The binder, a nanobody, covers a surface of a DUF6883 domain-containing protein from Chloroflexota where helices, strands and loops meet, mixing lysines and arginines with aromatic and aliphatic side chains. Every structure and binding outcome here comes from a prediction model, not from measurement.

Target: MRIIGEVVIPPDKLSRYLLVWRPKSDKSQFLAQAGFTTQNTTDLDRALRRLVIENDAIPDRRDEYGQFVQIEGLLTGPSATLHVVIVWIRPANDARFRFVTLKPAR

Starting nanobody: QVQLVESGGGLVQPGGSLRLSCAASRSLRGVLFVGWYRQAPGKERESVASHETGEEPEYADSVKGRFTISRDNAKNTVYLQMNSLKPEDTAVYYCTTLGYLEGTFSWGQGTQVTVSS

Structure prediction before any mutation:
Amino acid sequence: MRIIGEVVIPPDKLSRYLLVWRPKSDKSQFLAQAGFTTQNTTDLDRALRRLVIENDAIPDRRDEYGQFVQIEGLLTGPSATLHVVIVWIRPANDARFRFVTLKPAR
Amino acid sequence: QVQLVESGGGLVQPGGSLRLSCAASRSLRGVLFVGWYRQAPGKERESVASHETGEEPEYADSVKGRFTISRDNAKNTVYLQMNSLKPEDTAVYYCTTLGYLEGTFSWGQGTQVTVSS
């Protein structure tokens, strides 16, 4: 299916979760390969939104929090492109899909 | 807002074991990431163990094989089983979570673990 309409990407999830270096489960060094840093979080926001427009969403599990979907595609940054899987949820009380996390595609 | 309360800390001899618990005020089914961090006096807070939903648990090299993170969704509790404890494991241990809908980590107040003779 294709996600239609605006999606929700909490800004702090970009600036305080994805782009902050952690000794384990770190996503920031992976994203930095494409030029994403805490200094250009709006570039990451824009790239995530473009990926939603360009790719189909594959339904995943549904639970009391909402409907999960995954979008696999190319995340294009300032200096390179990454192959990723993006996880989104449509909450039970909101029609908009909300960003959950991303991970490298296999 | 999620509240996290750690417990199970205490004084233990080298080679001993402790099990830390972190009670969450909401269902762990809505949690993307759980972790245990520790901070010793004069040092920065460091990751000890973590688990992101859909991935394998990860551990700091200094605790691999000795510590195990787990969770019980029915009790809304995250655990850290600590075996073969060493004096360098002495620290305040903190539980943290990140939910599916949240943009910011929640943290507990910490529980003291002291490993000494």

Residues are numbered sequentially along each chain, not by an antibody scheme. Each trial alters the parent, the best design so far.

## Trial 1: L98Y/Y100L

In the binder's CDR3, Leu98 rests against target Lys13 and Tyr17, while Tyr100 hydrogen-bonds to target Arg61 and meets Phe68 and Val100. Does L98Y/Y100L improve binding?

No, predicted binding is far worse, and the nanobody cannot be placed reliably. Tyrosine may crowd position 98, or leucine may underfill the space at 100.

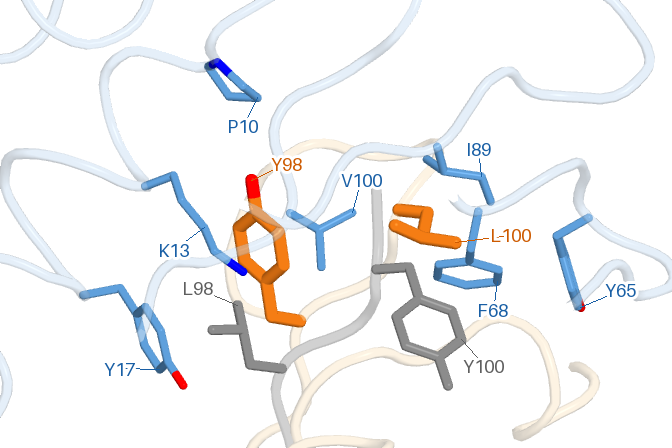
L98Y/Y100L near target Lys13, Tyr17 and Phe68, with old side chains gray, new ones orange and target residues blue. Here and below, any dashes link polar atoms that lie close in one sampled model; the text counts only contacts that most of the models share.

## Trial 2: E52F/E55Q

In CDR2, Glu52 hydrogen-bonds to target Tyr17 and forms a salt bridge with Lys27; Glu55 has no lasting contact. Is E52F/E55Q likely to be harmful?

Yes, the model expects severe harm and finds no dependable pose. Phenylalanine can make neither of Glu52's polar bonds, which is the likelier cause.

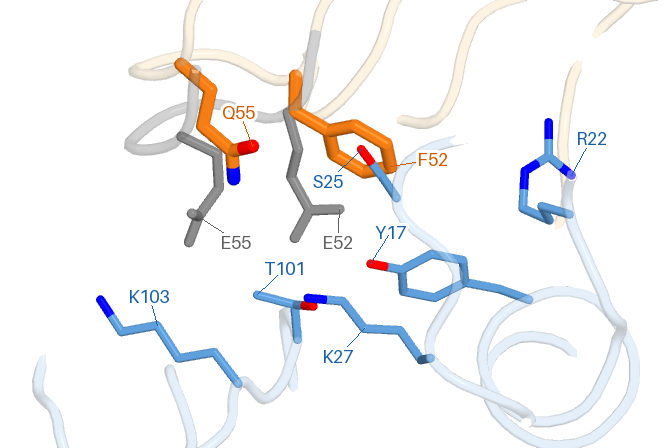
E52F/E55Q near target Tyr17, Ser25 and Lys27.

## Trial 3: S27A/F105I

Ser27 in CDR1 grazes target Tyr65, and Phe105 in CDR3 lies against target Tyr17. Is the S27A/F105I variant's binding stronger or weaker?

Neither; it is predicted to be about equal, and the parent stays. Ala27 has no lasting contact and Ile105 only brushes target Arg16, suggesting that the ring at 105 is dispensable here.

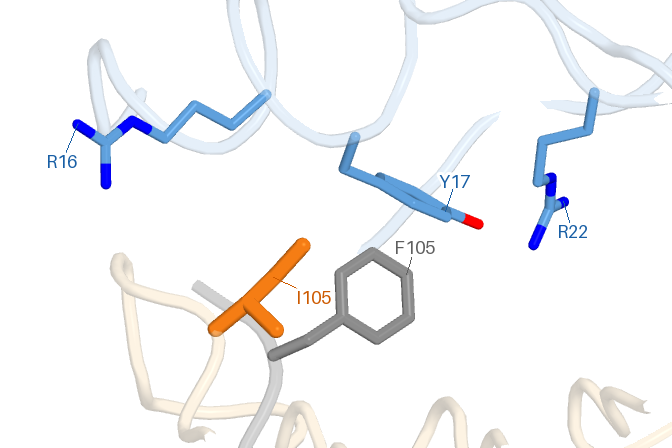
F105I near target Arg16 and Tyr17.

## Trial 4: E55Y/Y100W

The binder's Glu55 has no steady partner, whereas its Tyr100 contacts target Lys13, Arg61, Phe68 and Val100. Is E55Y/Y100W a good idea or a bad one?

A good idea: predicted affinity rises, and this becomes the parent. Tyr55 meets target Ser25 and hydrogen-bonds to Lys27. Trp100 gives up the Arg61 bond but keeps the other contacts and adds target Tyr65. Its broader ring plausibly suits this aromatic patch, though either change could drive the gain.

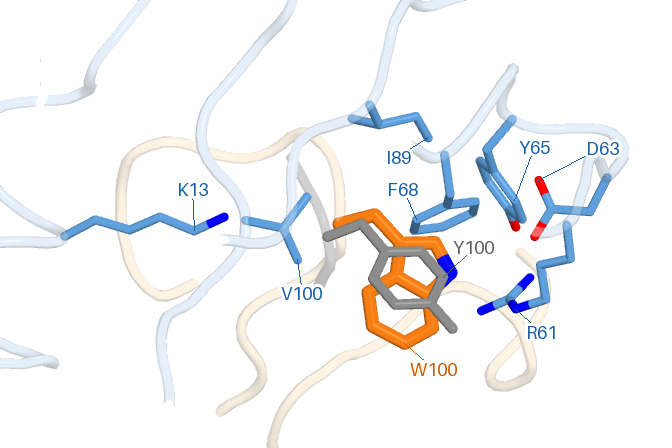
Y100W among target Arg61, Tyr65, Phe68 and Val100.

## Trial 5: T104S/F105K

The binder's Thr104 sits against target Asp12, and its Phe105 now against Arg16 and Tyr17. Would swapping in T104S/F105K be an upgrade?

No, a large predicted downgrade, despite added contacts elsewhere. Ser104 still meets Asp12, but Lys105 only skims Arg16. Since isoleucine was tolerated, positive charge beside that arginine may matter more than losing the ring.

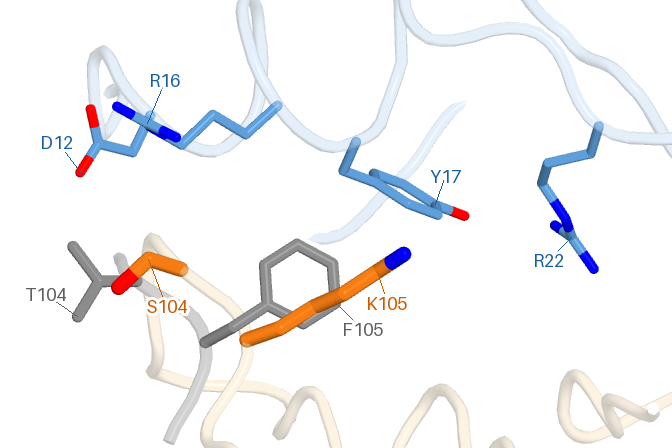
T104S/F105K near target Asp12, Arg16 and Tyr17.

## Trial 6: L98V/L101R

The binder's Leu98 contacts target Lys13 and Tyr17. Its Leu101 nestles against target Ile89, Pro91 and Arg98, with a backbone hydrogen bond to that arginine. Does L98V/L101R leave binding better or worse?

Much worse by prediction, with no trustworthy pose. Valine may be too short, and arginine at 101 would bring charge into a largely nonpolar spot beside another arginine.

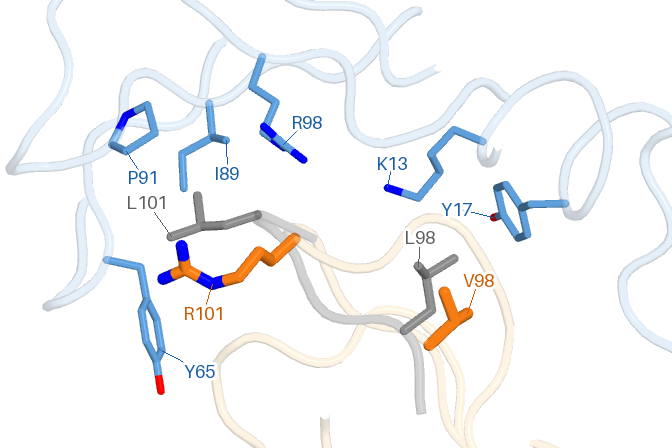
L98V/L101R near target Tyr17, Ile89, Pro91 and Arg98.

## Trial 7: L32T/G99R

Leu32 in CDR1 leans on target Tyr17, and Gly99 in CDR3 lightly touches target Lys13. Does L32T/G99R improve binding?

No, modelled binding falls sharply and the placement is uncertain. Threonine offers Tyr17 less nonpolar surface, while arginine adds bulk and like charge near Lys13; either could be responsible.

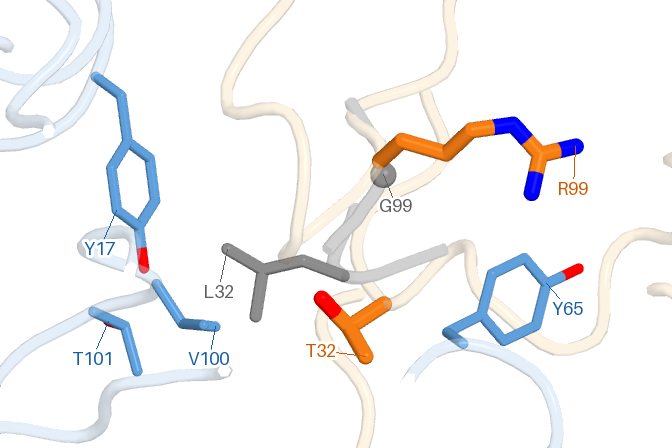
L32T/G99R laid onto the parent's pose, near target Tyr17, Val100 and Thr101.

## Trial 8: P57S/L98F

Pro57 in CDR2 just reaches target Lys24, and the binder's Leu98 adjoins target Lys13 and Tyr17. Is P57S/L98F likely to hurt binding?

Yes, badly, according to the model, which settles on no clear pose. With tyrosine, valine and phenylalanine all in losing pairs, position 98 may need leucine's shape, though losing proline could also loosen CDR2.

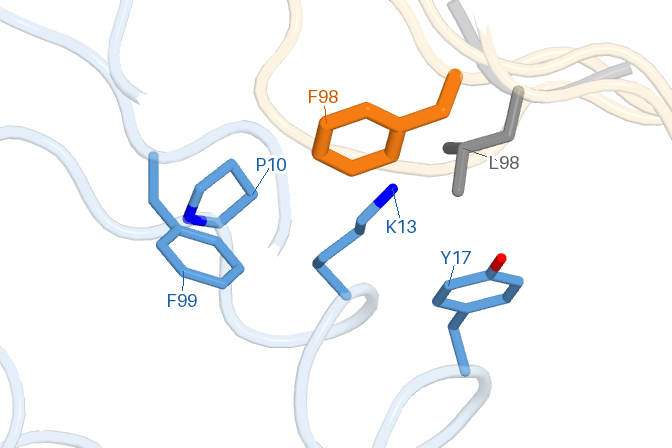
L98F near target Lys13 and Tyr17.

## Trial 9: S50R/L101Y

Ser50 in CDR2 grazes target Arg22, and the binder's Leu101 fits against target Ile89, Pro91 and Arg98. Does S50R/L101Y bind more strongly or more weakly?

Far more weakly, the prediction says, with no reliable arrangement. The new arginine may repel Arg22, and tyrosine may be too large for the leucine's niche.

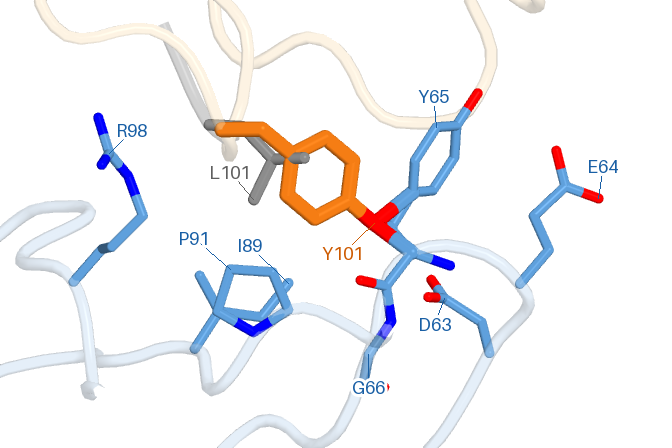
L101Y near target Tyr65, Ile89, Pro91 and Arg98.

## Trial 10: E52F/L101K

The binder's Glu52 engages target Tyr17, Ser25 and Lys27, and its Leu101 covers target Ile89, Pro91 and Arg98. Good idea or bad to try E52F/L101K?

Bad; predicted binding drops steeply and no convincing pose emerges. Removing an acid and adding a base probably both work against this positively charged surface.

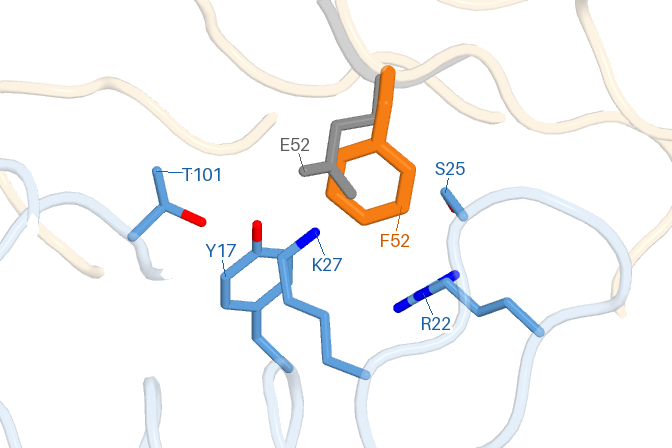
E52F laid onto the parent's pose, near target Tyr17, Arg22 and Lys27.

## Trial 11: E102D/G103H

In CDR3, Glu102 and Gly103 both brush target Pro10, Lys13 and Arg98, and the glycine also skims Asp12. Would E102D/G103H be an upgrade?

No, it is computed to be a major downgrade, with an unresolved pose. Such light contacts explain little, but histidine may not fit where glycine lets the loop approach the target.

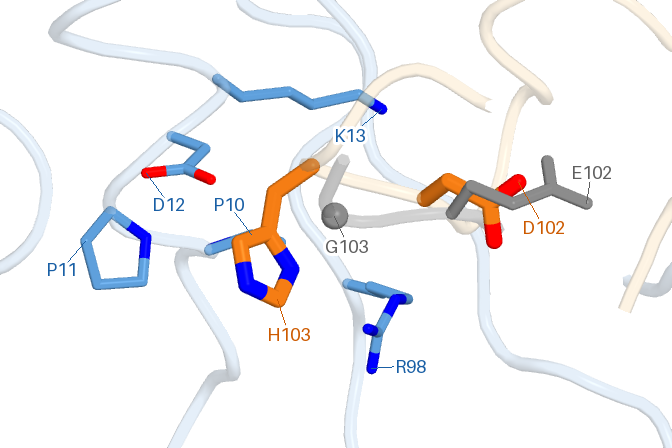
E102D/G103H laid onto the parent's pose, near target Pro10, Lys13 and Arg98.

## Trial 12: F33V/T53H

Phe33 in CDR1 rests on target Arg22, while Thr53 in CDR2 has no persistent contact. Does F33V/T53H leave binding better or worse than the parent's?

Better in the model, so both changes carry forward. Val33 meets target Tyr17, His53 grazes target Arg61, and the binder's Leu101 gains contact with target Tyr65. The smaller valine may let the loops settle more snugly, but its share is not isolated.

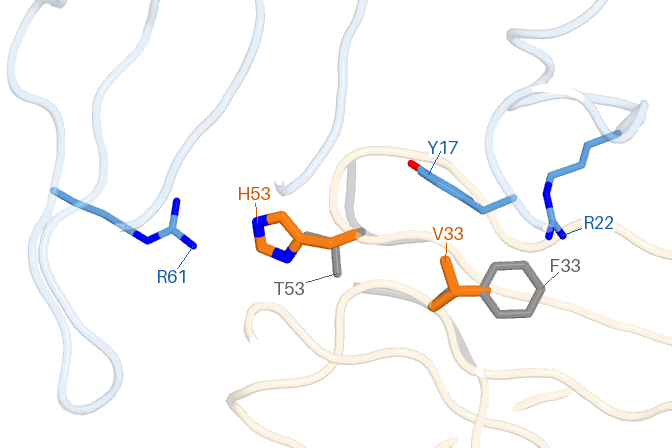
F33V/T53H near target Tyr17, Arg22 and Arg61.

## Trial 13: G103S/F105R

The binder's Gly103 lightly touches target Pro10, Asp12, Lys13 and Arg98; its Phe105 now only skims Arg16, Tyr17 and Arg22. Does G103S/F105R improve binding?

No, predicted binding is worse. Ser103 meets Pro10 and hydrogen-bonds to Arg98, but Arg105 finds no steady partner, and the binder's Glu52, Glu58 and Leu101 lose contacts. Positive charge at 105 is again a suspect.

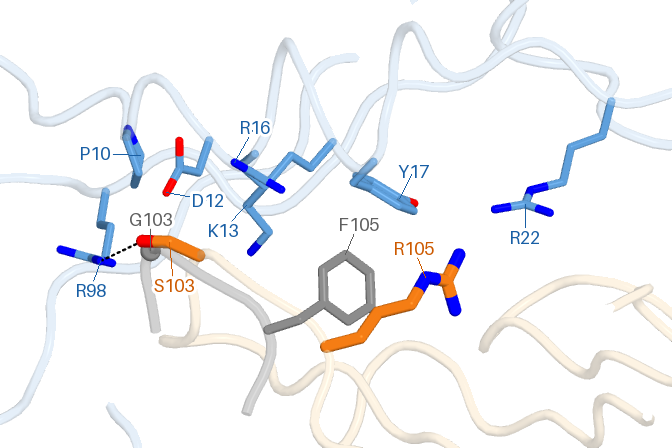
G103S/F105R near target Pro10, Arg16 and Arg98.

## Trial 14: R29W/L101S

Arg29 in CDR1 grazes target Tyr65, and the binder's Leu101 contacts target Tyr65, Ile89 and Pro91 while bonding to Arg98 through its backbone. Is R29W/L101S likely to be harmful?

Yes, the expected harm is large. Trp29 lies against Tyr65 and Ser101 hydrogen-bonds to Arg98, but position 101 no longer covers Ile89 or Pro91. New hydrogen bonds, here and elsewhere, apparently cannot replace that nonpolar fit.

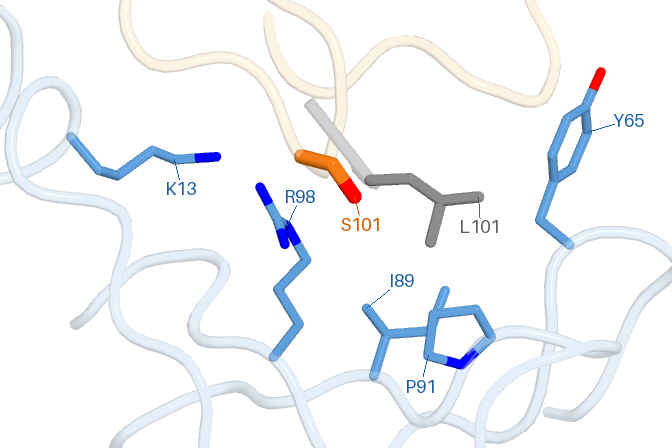
L101S near target Ile89, Pro91 and Arg98.

## Trial 15: L32Q/G99F

The binder's Leu32 sits against target Tyr17 and Val100, and its Gly99 brushes target Lys13. Stronger or weaker with L32Q/G99F?

Much weaker, as modelled. Gln32 hydrogen-bonds to Lys13 and Tyr17, Phe99 still only brushes Lys13, and the binder's Glu52 loses its salt bridge to target Lys27. As in trial 7, polarity at 32 or bulk at 99 may disturb the neighboring loops.

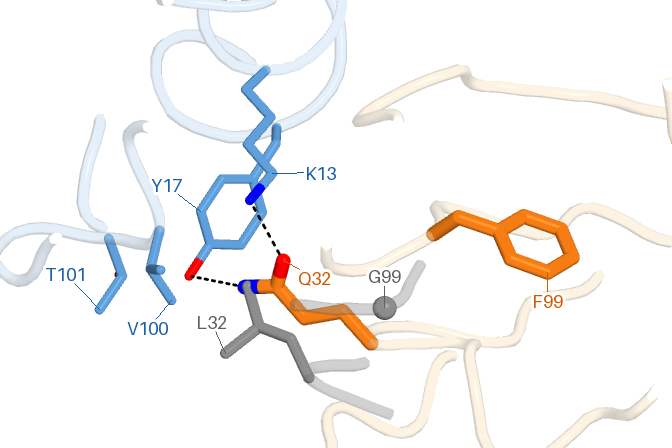
L32Q/G99F near target Lys13, Tyr17 and Val100.

## Trial 16: Y55A/E58Y

In CDR2, Tyr55 meets target Ser25 and hydrogen-bonds to Lys27. Glu58 lies along target Pro23 and Lys24, hydrogen-bonding to Ser25 and the backbone of both Lys24 and Ser25. Is Y55A/E58Y a good idea or a bad one?

A good one: predicted affinity rises, and both changes are kept. Ala55 merely grazes Ser25, and Tyr58 stays against Pro23 and Lys24 without the hydrogen bonds. The binder's Glu52 gains a salt bridge to target Arg22, and its Ser27 a backbone bond to target Tyr65. The ring may suit the proline and lysine's hydrocarbon stem, although the contacts do not fully explain the gain.

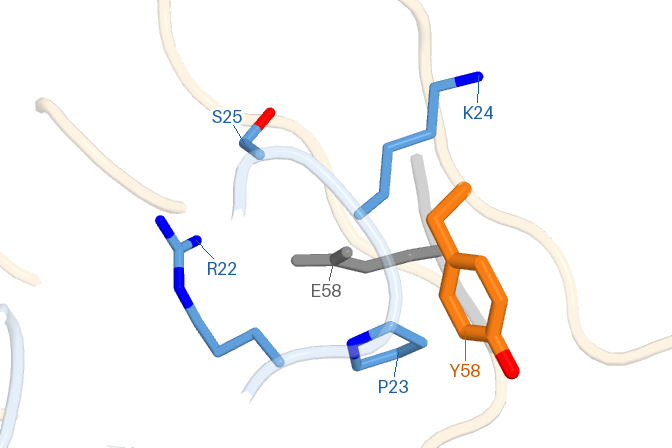
E58Y beside target Pro23, Lys24 and Ser25.

## What does this target want from a binder?

The best design overall comes from trial 16 and carries F33V/T53H/E55A/E58Y/Y100W. It is predicted to bind far better than the start, with a confidently modelled interface.

Final nanobody: QVQLVESGGGLVQPGGSLRLSCAASRSLRGVLVVGWYRQAPGKERESVASHEHGAEPYYADSVKGRFTISRDNAKNTVYLQMNSLKPEDTAVYYCTTLGWLEGTFSWGQGTQVTVSS

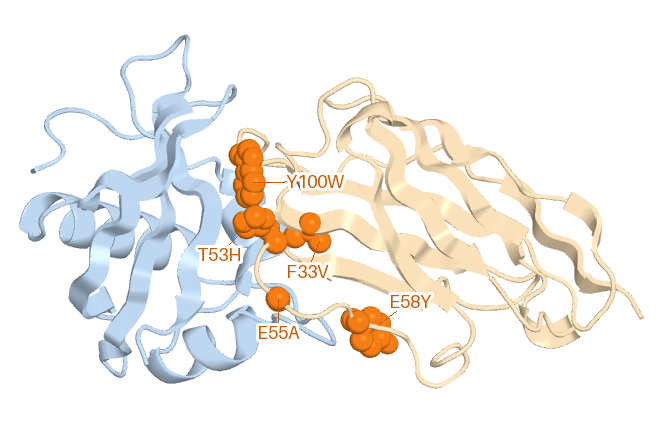
The final complex, with the target pale blue, the binder pale orange and side chains that differ from the start as orange spheres.

Because changes came in pairs, preferences at single positions are inferences. The predictions favor a nonpolar core: binder Leu32 and Leu98 against target Tyr17, tryptophan at 100 against target Tyr65, Phe68 and Val100, and Leu101 against target Ile89 and Pro91. They also favor glycines at 99 and 103, within a CDR3 stretch whose backbone hydrogen-bonds to target Lys13.

In CDR2, they favor an acid at 52, paired with target Arg22 and Lys27, and accommodate tyrosine at 58 over target Pro23 and Lys24. Position 55 appears permissive, and the smaller Val33 accompanies a gain.

They disfavor replacing the three leucines or Glu52, enlarging the glycines, and adding positive charge at 50, 99, 101 or 105, each close to a target lysine or arginine.